# Side-chain recognition between a minibinder and a MaoC-like domain

The target, a MaoC-like domain protein from the Terrabacteria group (possibly one domain of it): MTRVQIARYAGAVGDFNPIHVDEEFARAAGLPSVIAHGPLTLTLVIDALISQLGTGTLRRFDARLRAPVLPGDVLTVVPTGDVVEIRTGAGKVVATANVVVENP

The starting minibinder, 77 residues long: NLNRNYSAAIEAELDGEGNERFIIDFDPPPRSLEEALEAVRGALEAGKLEPAAERMAQVLLALYRIIVRERRARRAQ

Modelled complex:
Amino acid sequence: MTRVQIARYAGAVGDFNPIHVDEEFARAAGLPSVIAHGPLTLTLVIDALISQLGTGTLRRFDARLRAPVLPGDVLTVVPTGDVVEIRTGAGKVVATANVVVENP
Amino acid sequence: NLNRNYSAAIEAELDGEGNERFIIDFDPPPRSLEEALEAVRGALEAGKLEPAAERMAQVLLALYRIIVRERRARRAQ
């Protein structure tokens, strides 16, 4: 995740909330930097899950955003028991999901 | 050509802990990102989504298209 990606997606979806684009505003709001759009994170998770399913298919995706994703974060999809966790390289859980997979 | 047989029920809400929660229930379940994209497009075109779910679906559709384009460009290197 980079600041250029965040800016590109802001333009593409028309979401210019200053927490995504204005470093000074984001820091004044108590964030360490601008943050990624929640839907960008969820889209990457859905893509990763579909790519990993092989012959199975994704019936239901029930996700919860847990923490902001920052520039420099590398996201990993980690199945953990009955849920899927989305973690940063530092191990922070930024999202969790319950998924229902259908087999052919 | 669009596959109009793909659909999705989409909800956006807060969970009991105040976190943003996003639910998609696909019908039929997609086998690729492109099929998931068509399901989201279909839900948006049906015009039955609540306002929060509609906004999320519009963003997902735009982001899916960007991600697919970037992936194709990366593979062409």

The site combined an exposed strand with a helical surface. The binder's second strand formed backbone hydrogen bonds with target Arg59, Phe61, Ala63 and Leu65, and the following loop lay against target Thr57. Its second helix covered target Tyr9, Val13, Pro39, Leu40 and Thr43, and both binder helices reached target Asp47.

All structures and effects on binding were predicted by computer rather than measured. Each mutant was made from, and compared with, the incumbent, the best design so far, and changes were carried forward only where stated. Replaced residues belong to the binder, and the partners they touched belong to the target.

## The loop and the paired strand

The first mutant had valine in place of Ser32, a loop residue that grazed target Ile50. Computed binding went down. The mutant could not be placed reliably on the target, so its contacts offered no explanation.

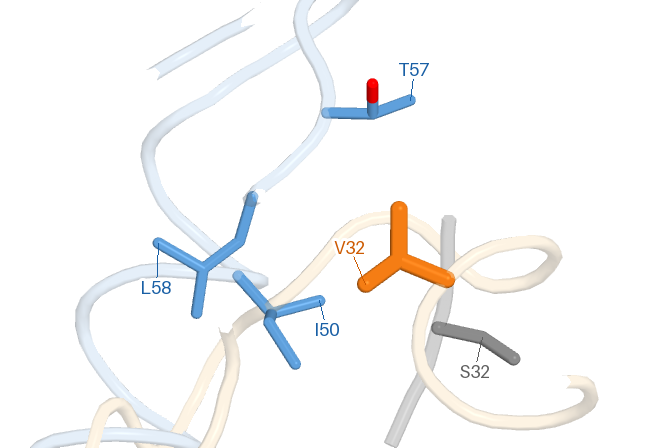
Valine (orange) in place of Ser32 (gray), overlaid on the incumbent's pose near target Ile50, Thr57 and Leu58 (blue). Here and below, any dashes link polar atoms that lie close in one sampled model; only those that persist from model to model count as bonds in the text.

Arginine was put in place of Glu20, which lay against target Leu65 and shared a backbone hydrogen bond with it. The change was predicted to be tolerated. Both contacts survived the charge reversal, suggesting that the backbone mattered more here than the charge.

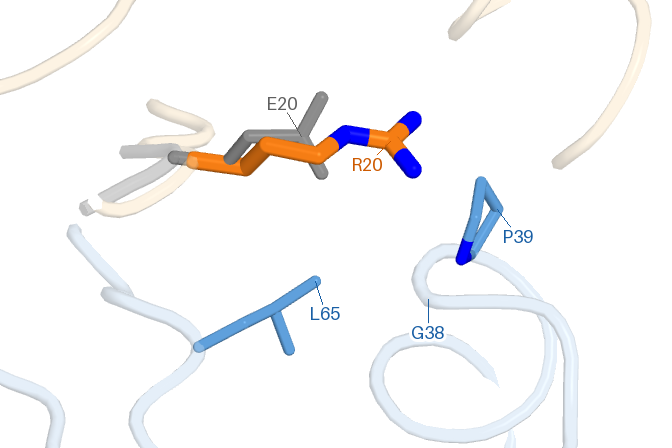
Arginine in place of Glu20, with target Gly38, Pro39 and Leu65.

Another mutant carried tyrosine in place of Phe22, which touched target Leu42 and paired with the backbone of target Ala63. Computed binding hardly moved. Tyrosine kept those contacts and reached target Pro39, but one aromatic ring apparently served about as well as the other.

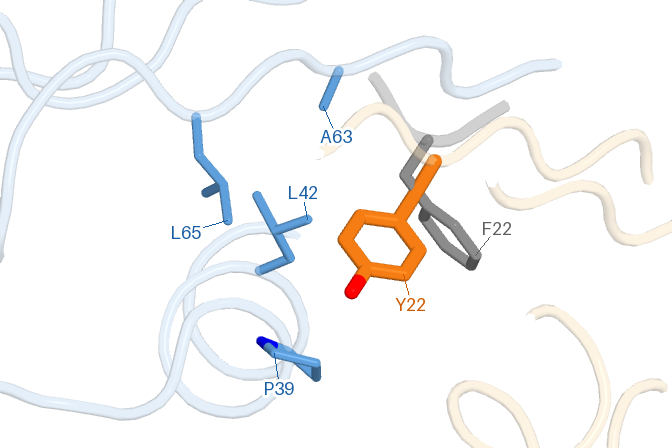
Tyrosine in place of Phe22, with target Pro39, Leu42, Ala63 and Leu65.

## The helical surface

In the second helix, alanine went in place of Leu63, which contacted target Tyr9, Val13, Leu40 and Thr43. This mutant outperformed the incumbent in silico and replaced it. Alanine retained all those partners except Val13, while binder Leu33, Ile66 and Glu70 gained contacts with target Ile46, Arg8 and Gln5, respectively. The smaller side chain probably let the helices settle more closely against the target.

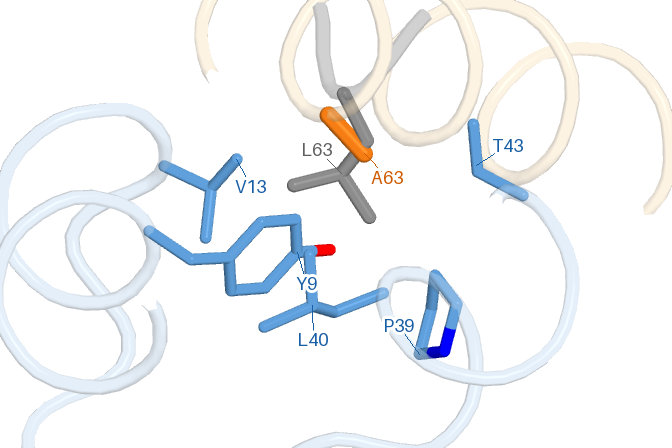
Alanine in place of Leu63, with target Tyr9, Val13, Leu40 and Thr43.

## Along the target's exposed strand

Tyrosine was tried in place of Arg31, which only brushed target Ile50 and Thr57. Predicted binding stayed about level. The ring rested on Thr57, a contact perhaps too peripheral to matter.

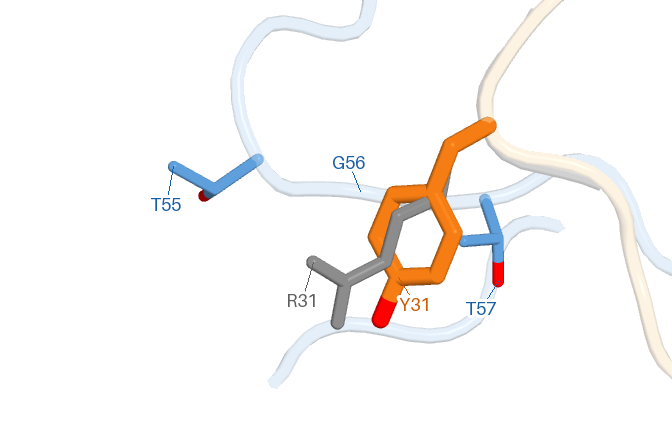
Tyrosine in place of Arg31, with target Thr55, Gly56 and Thr57.

The next mutant had aspartate in place of Arg21, which formed a salt bridge with target Asp62, leaned on Arg64 and lay near the like charge of Arg60. It was predicted to bind more weakly. No dependable model of the complex emerged, so repulsion from Asp62 and aspartate's low preference for strands remained conjectures.

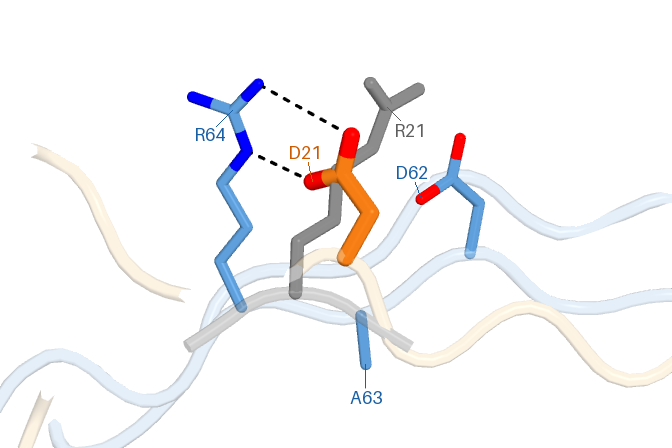
Aspartate in place of Arg21, with target Asp62, Ala63 and Arg64.

In the loop, alanine was put in place of Pro30, which had glancing contact with target Ile50, Thr57 and Leu58. The modelled interface improved, and the change was kept. Ala30 formed a backbone hydrogen bond with Leu58. Proline lacks an amide hydrogen and restricts the backbone, so its removal plausibly allowed the strand pairing to extend.

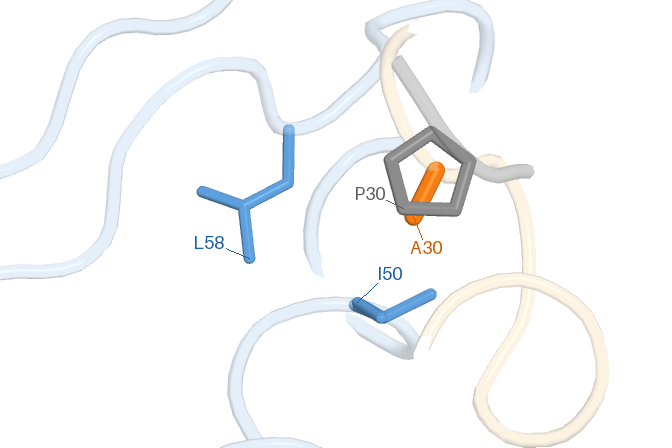
Alanine in place of Pro30, with target Ile50 and Leu58.

Arginine went in place of Ile23, which rested against target Asp62. The change was predicted to be tolerated. Arginine still touched Asp62 but approached target Arg60, so attraction and repulsion may have cancelled.

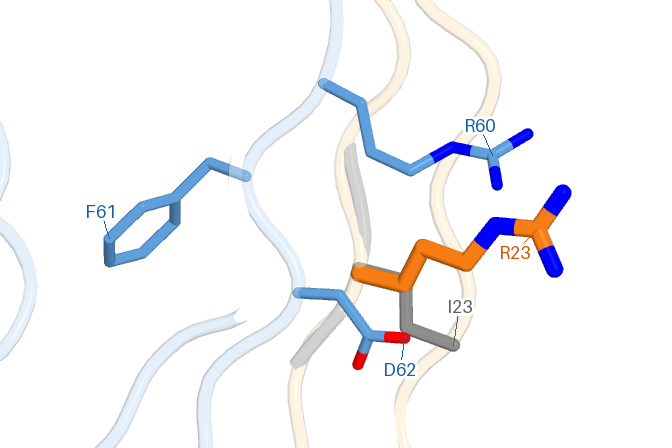
Arginine in place of Ile23, with target Arg60, Phe61 and Asp62.

## Nonpolar side chains of the helix and strand

One mutant had methionine in place of Ile66, a helix residue touching target Gln5, Arg8 and Tyr9. It matched the incumbent in silico. Methionine held Arg8 and Tyr9, while both it and binder Glu70 lost Gln5, suggesting that those Gln5 contacts contributed little.

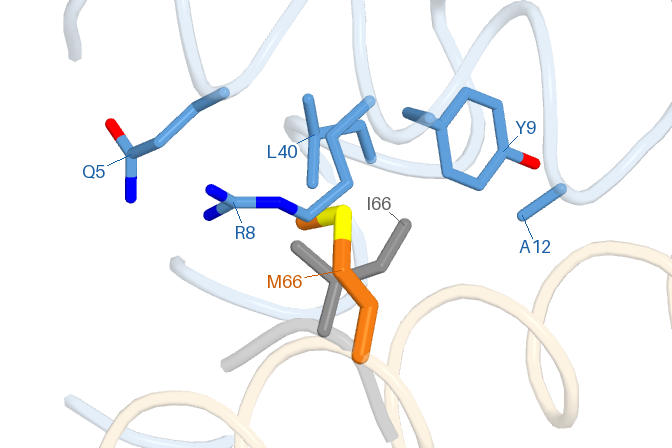
Methionine in place of Ile66, with target Gln5, Arg8 and Tyr9.

Glutamine was tested in place of Phe26, which lay across target Leu58 and Arg59 and hydrogen-bonded to the latter through its backbone. Computed binding was essentially unchanged. The ring's packing disappeared, but the hydrogen bonds persisted and were probably this position's main contribution.

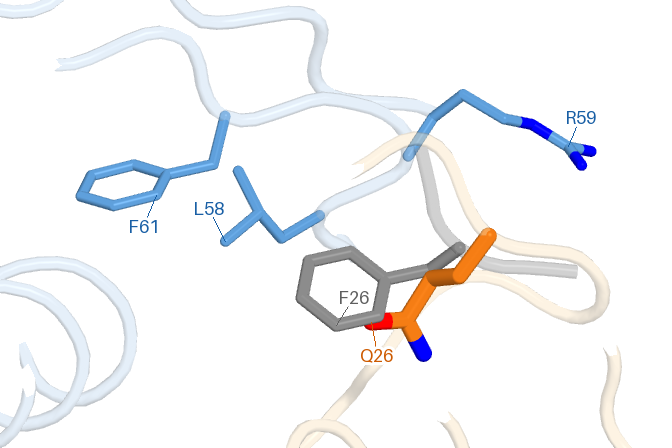
Glutamine in place of Phe26, with target Leu58, Arg59 and Phe61.

Valine was then put in place of Phe22, the strand residue contacting target Leu42 and Ala63. Computed binding went up sharply, making this mutant the incumbent. Valine preserved both contacts and also met target Phe61. A compact, β-branched side chain favors strand geometry, and it probably fitted between the target's strand and helix better than either aromatic ring.

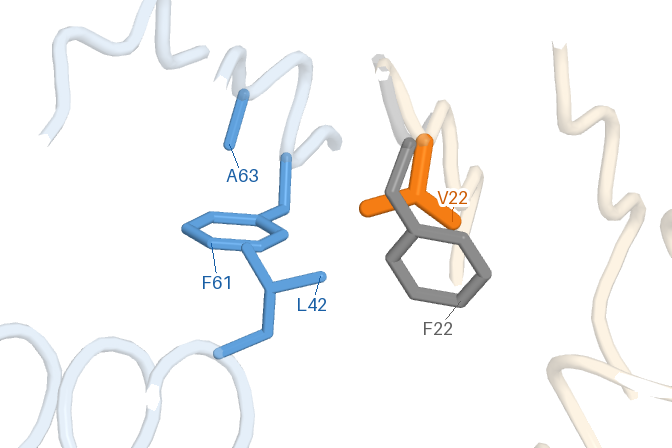
Valine in place of Phe22, with target Leu42, Phe61 and Ala63.

## The charged face of the strand

Tyrosine went in place of Arg21, the partner of target Asp62 and Arg64. The modelled interface was about as good as before. Tyrosine lay against Arg64, although the salt bridge to Asp62 vanished, as did one between binder Asp15 and target Arg64. Neither bridge appeared essential.

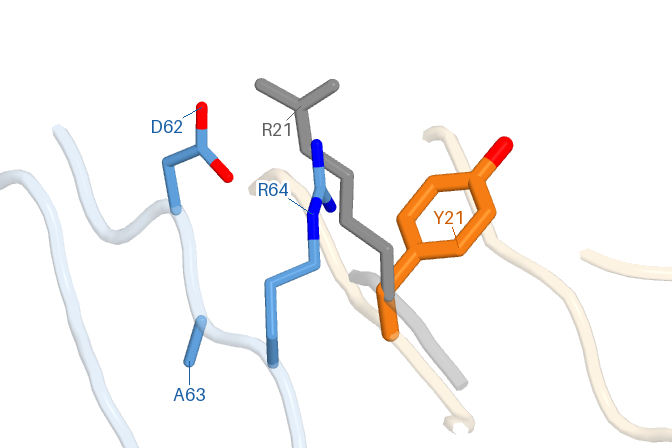
Tyrosine in place of Arg21, with target Asp62, Ala63 and Arg64.

Lysine in place of Arg21 altered the same contacts with target Asp62 and Arg64. This change was predicted to be tolerated. Like tyrosine, lysine lost both bridges yet stayed against Arg64. Aspartate's earlier penalty therefore seemed to reflect its negative charge or short side chain more than a missing bridge.

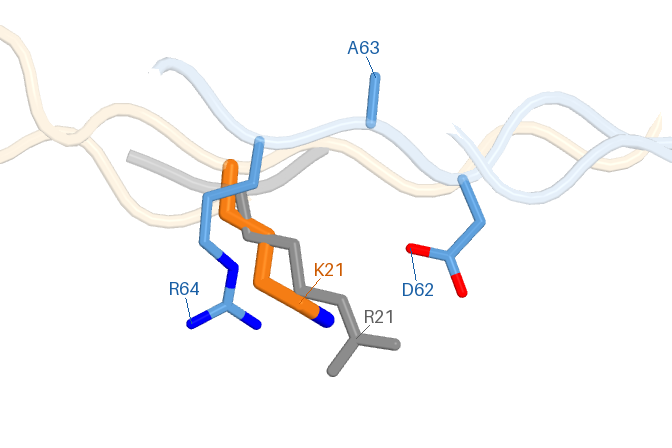
Lysine in place of Arg21, with target Asp62, Ala63 and Arg64.

## Around target Thr43 and Arg60

A combined mutant had leucine in place of Arg31, alanine in place of Leu33, methionine in place of Leu60 and valine in place of Ile66. The old residues touched, respectively, target Thr57; Ile46 and Asp47; Pro39; and Arg8 and Tyr9. The combination was predicted to be damaging. Ala33 lost Ile46 and Met60 shifted from Pro39 to Thr43, while Leu31 kept Thr57 and Val66 added Gln5. Lost nonpolar packing may have been responsible, but no single change could be blamed.

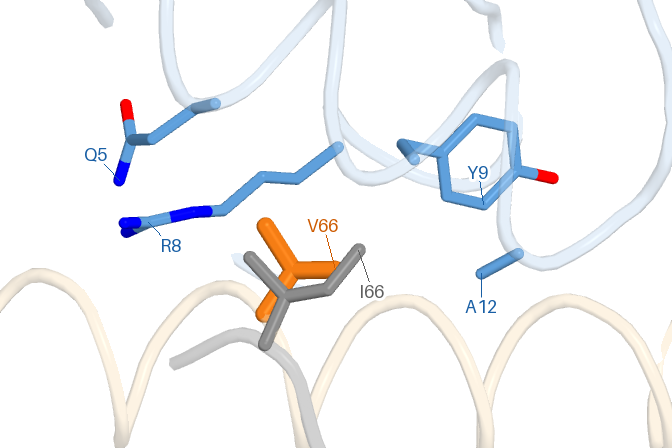
Valine in place of Ile66, with target Gln5, Arg8, Tyr9 and Ala12.

Valine was tried in place of Asp25, which formed a salt bridge with target Arg60. Computed binding held steady. Valine still lay against Arg60, so the charge pair apparently added little, as is common for bridges exposed to water.

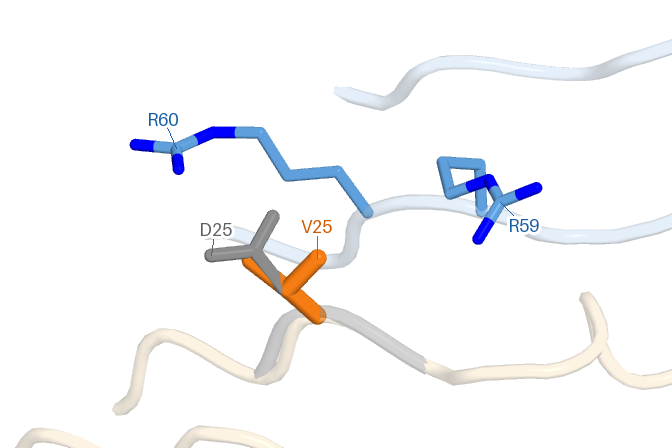
Valine in place of Asp25, with target Arg59 and Arg60.

In the second helix, methionine went in place of Tyr64, which scarcely reached target Thr43. The change was predicted to be advantageous and was carried forward. Methionine settled against Thr43, and binder Ile24 and Ile67 gained target Phe61 and Gln5, respectively, although binder Leu33 lost Ile46. The flexible chain presumably followed this surface better than a rigid ring.

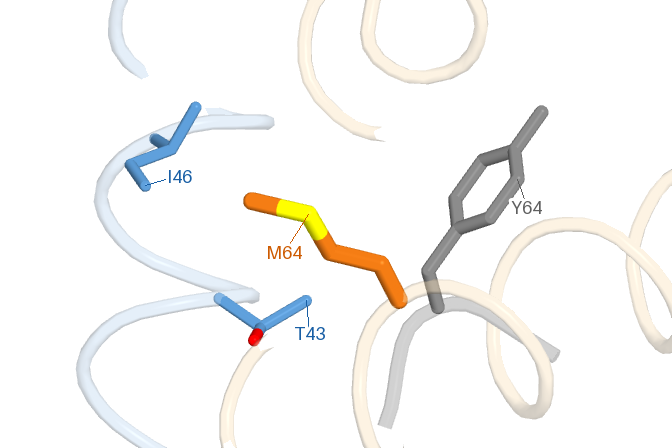
Methionine in place of Tyr64, with target Thr43 and Ile46.

## The ends of the strand and the neighboring helices

Four changes came together: isoleucine in place of Asn19, proline in place of Glu20, glycine in place of Val59 and lysine in place of Arg71. On the target, Asn19 had skimmed Leu65 and Arg66, Glu20 had paired with Leu65, Val59 had touched Tyr9, Val13 and Pro39, and Arg71 had bridged to Asp47. The mutant was predicted to bind more tightly and became the incumbent.

Ile19 now leaned on target Arg64, Pro20 kept the backbone bond, Lys71 kept the salt bridge, and Gly59 made only faint contact. Proline may have stiffened the strand's start, and glycine may have eased the helix's approach, but the individual contributions were not separated.

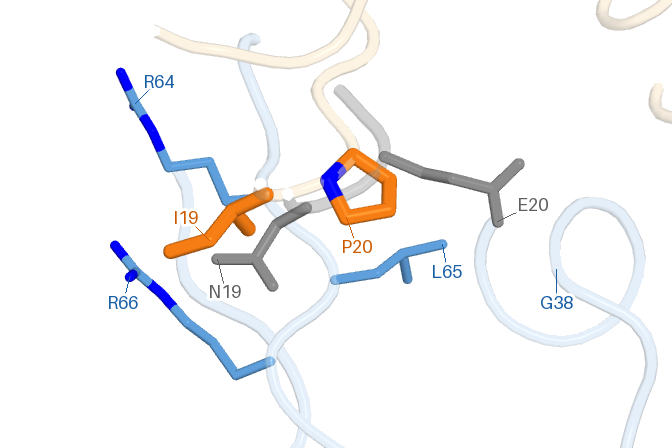
Proline in place of Glu20 and isoleucine in place of Asn19, with target Arg64, Leu65 and Arg66.

Another combination put methionine in place of Ile24, lysine in place of Asp25, isoleucine in place of Pro29 and isoleucine in place of Ala36. The old residues contacted, respectively, target Phe61; Arg60; Thr57 and Arg59; and, marginally, Ile46. This mutant underperformed in silico.

Met24 retained Phe61, while Ile29 and Ile36 reached target Glu102 and Ile50. However, Lys25 faced the like charge of Arg60, and binder Asp27 lost its bridge to target Arg59. Since neutral valine had been tolerated at position 25, repulsion was a plausible cause, though any of the changes could have contributed.

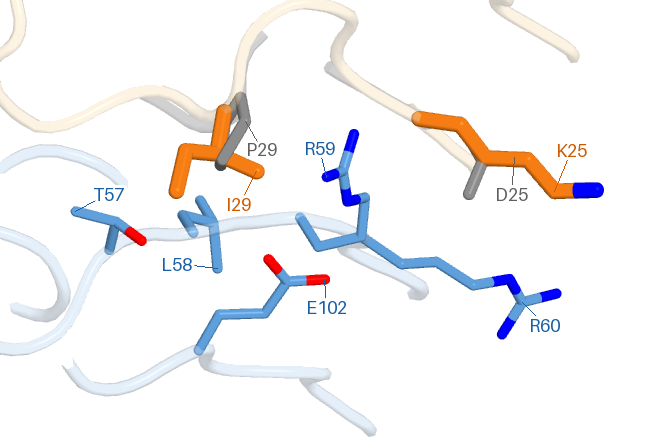
Isoleucine in place of Pro29 and lysine in place of Asp25, with target Thr57, Arg59, Arg60 and Glu102.

Aspartate was put in place of Ile19, which rested on target Arg64. Predicted binding was much the same, and the incumbent stayed. Aspartate touched target Leu65 and bridged to Arg66, while binder Asp15 lost its bridge to Arg64, apparently an even exchange.

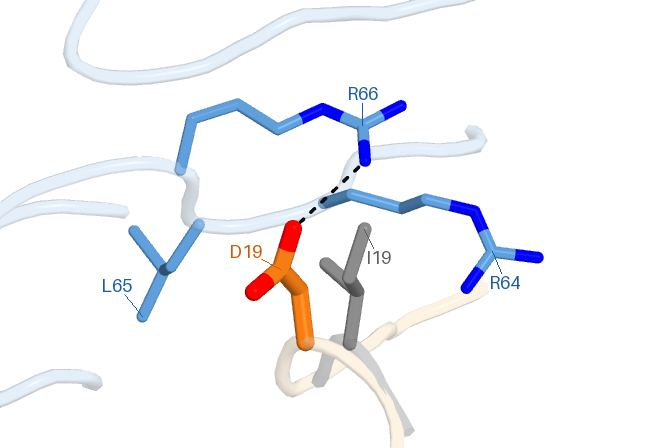
Aspartate in place of Ile19, with target Arg64, Leu65 and Arg66.

## The whole interface

The best design of the series: NLNRNYSAAIEAELDGEGIPRVIIDFDPPARSLEEALEAVRGALEAGKLEPAAERMAQGLLAAMRIIVREKRARRAQ

It differed from the start by Ile19, Pro20, Val22, Ala30, Gly59, Ala63, Met64 and Lys71. It far outperformed the starting design in silico, and its interface was modelled with confidence.

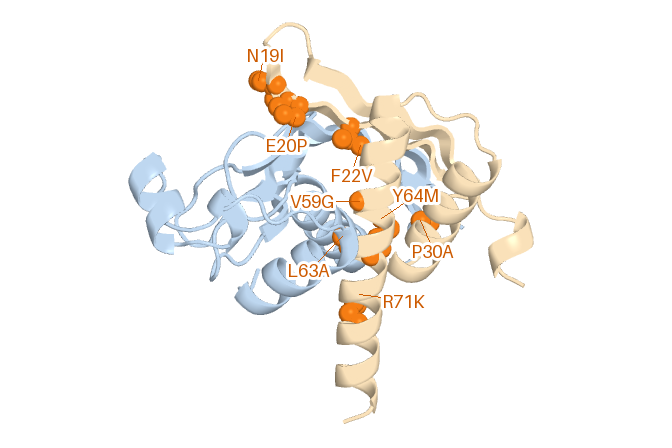
The final complex, with the target pale blue, the binder pale orange and side chains differing from the start as orange spheres.

The predictions favored a binder whose backbone paired with the target from Leu58 to Leu65, through binder positions 20, 22, 24, 26 and 30. The strongest preference was for compact valine over an aromatic ring at 22, beside target Leu42, and alanine was preferred to proline at 30. Against the helical surface around target Tyr9, Leu40 and Thr43, the models favored small alanine at binder position 63 and flexible methionine at 64.

Support was less direct for isoleucine at 19, proline at 20, glycine at 59, a positive charge at 71 facing target Asp47, and the retained leucines at 33 and 60. Individual salt bridges along the strand seemed dispensable. The predictions argued against aspartate at binder position 21, valine at 32 and, more tentatively, a positive charge at 25 beside target Arg60.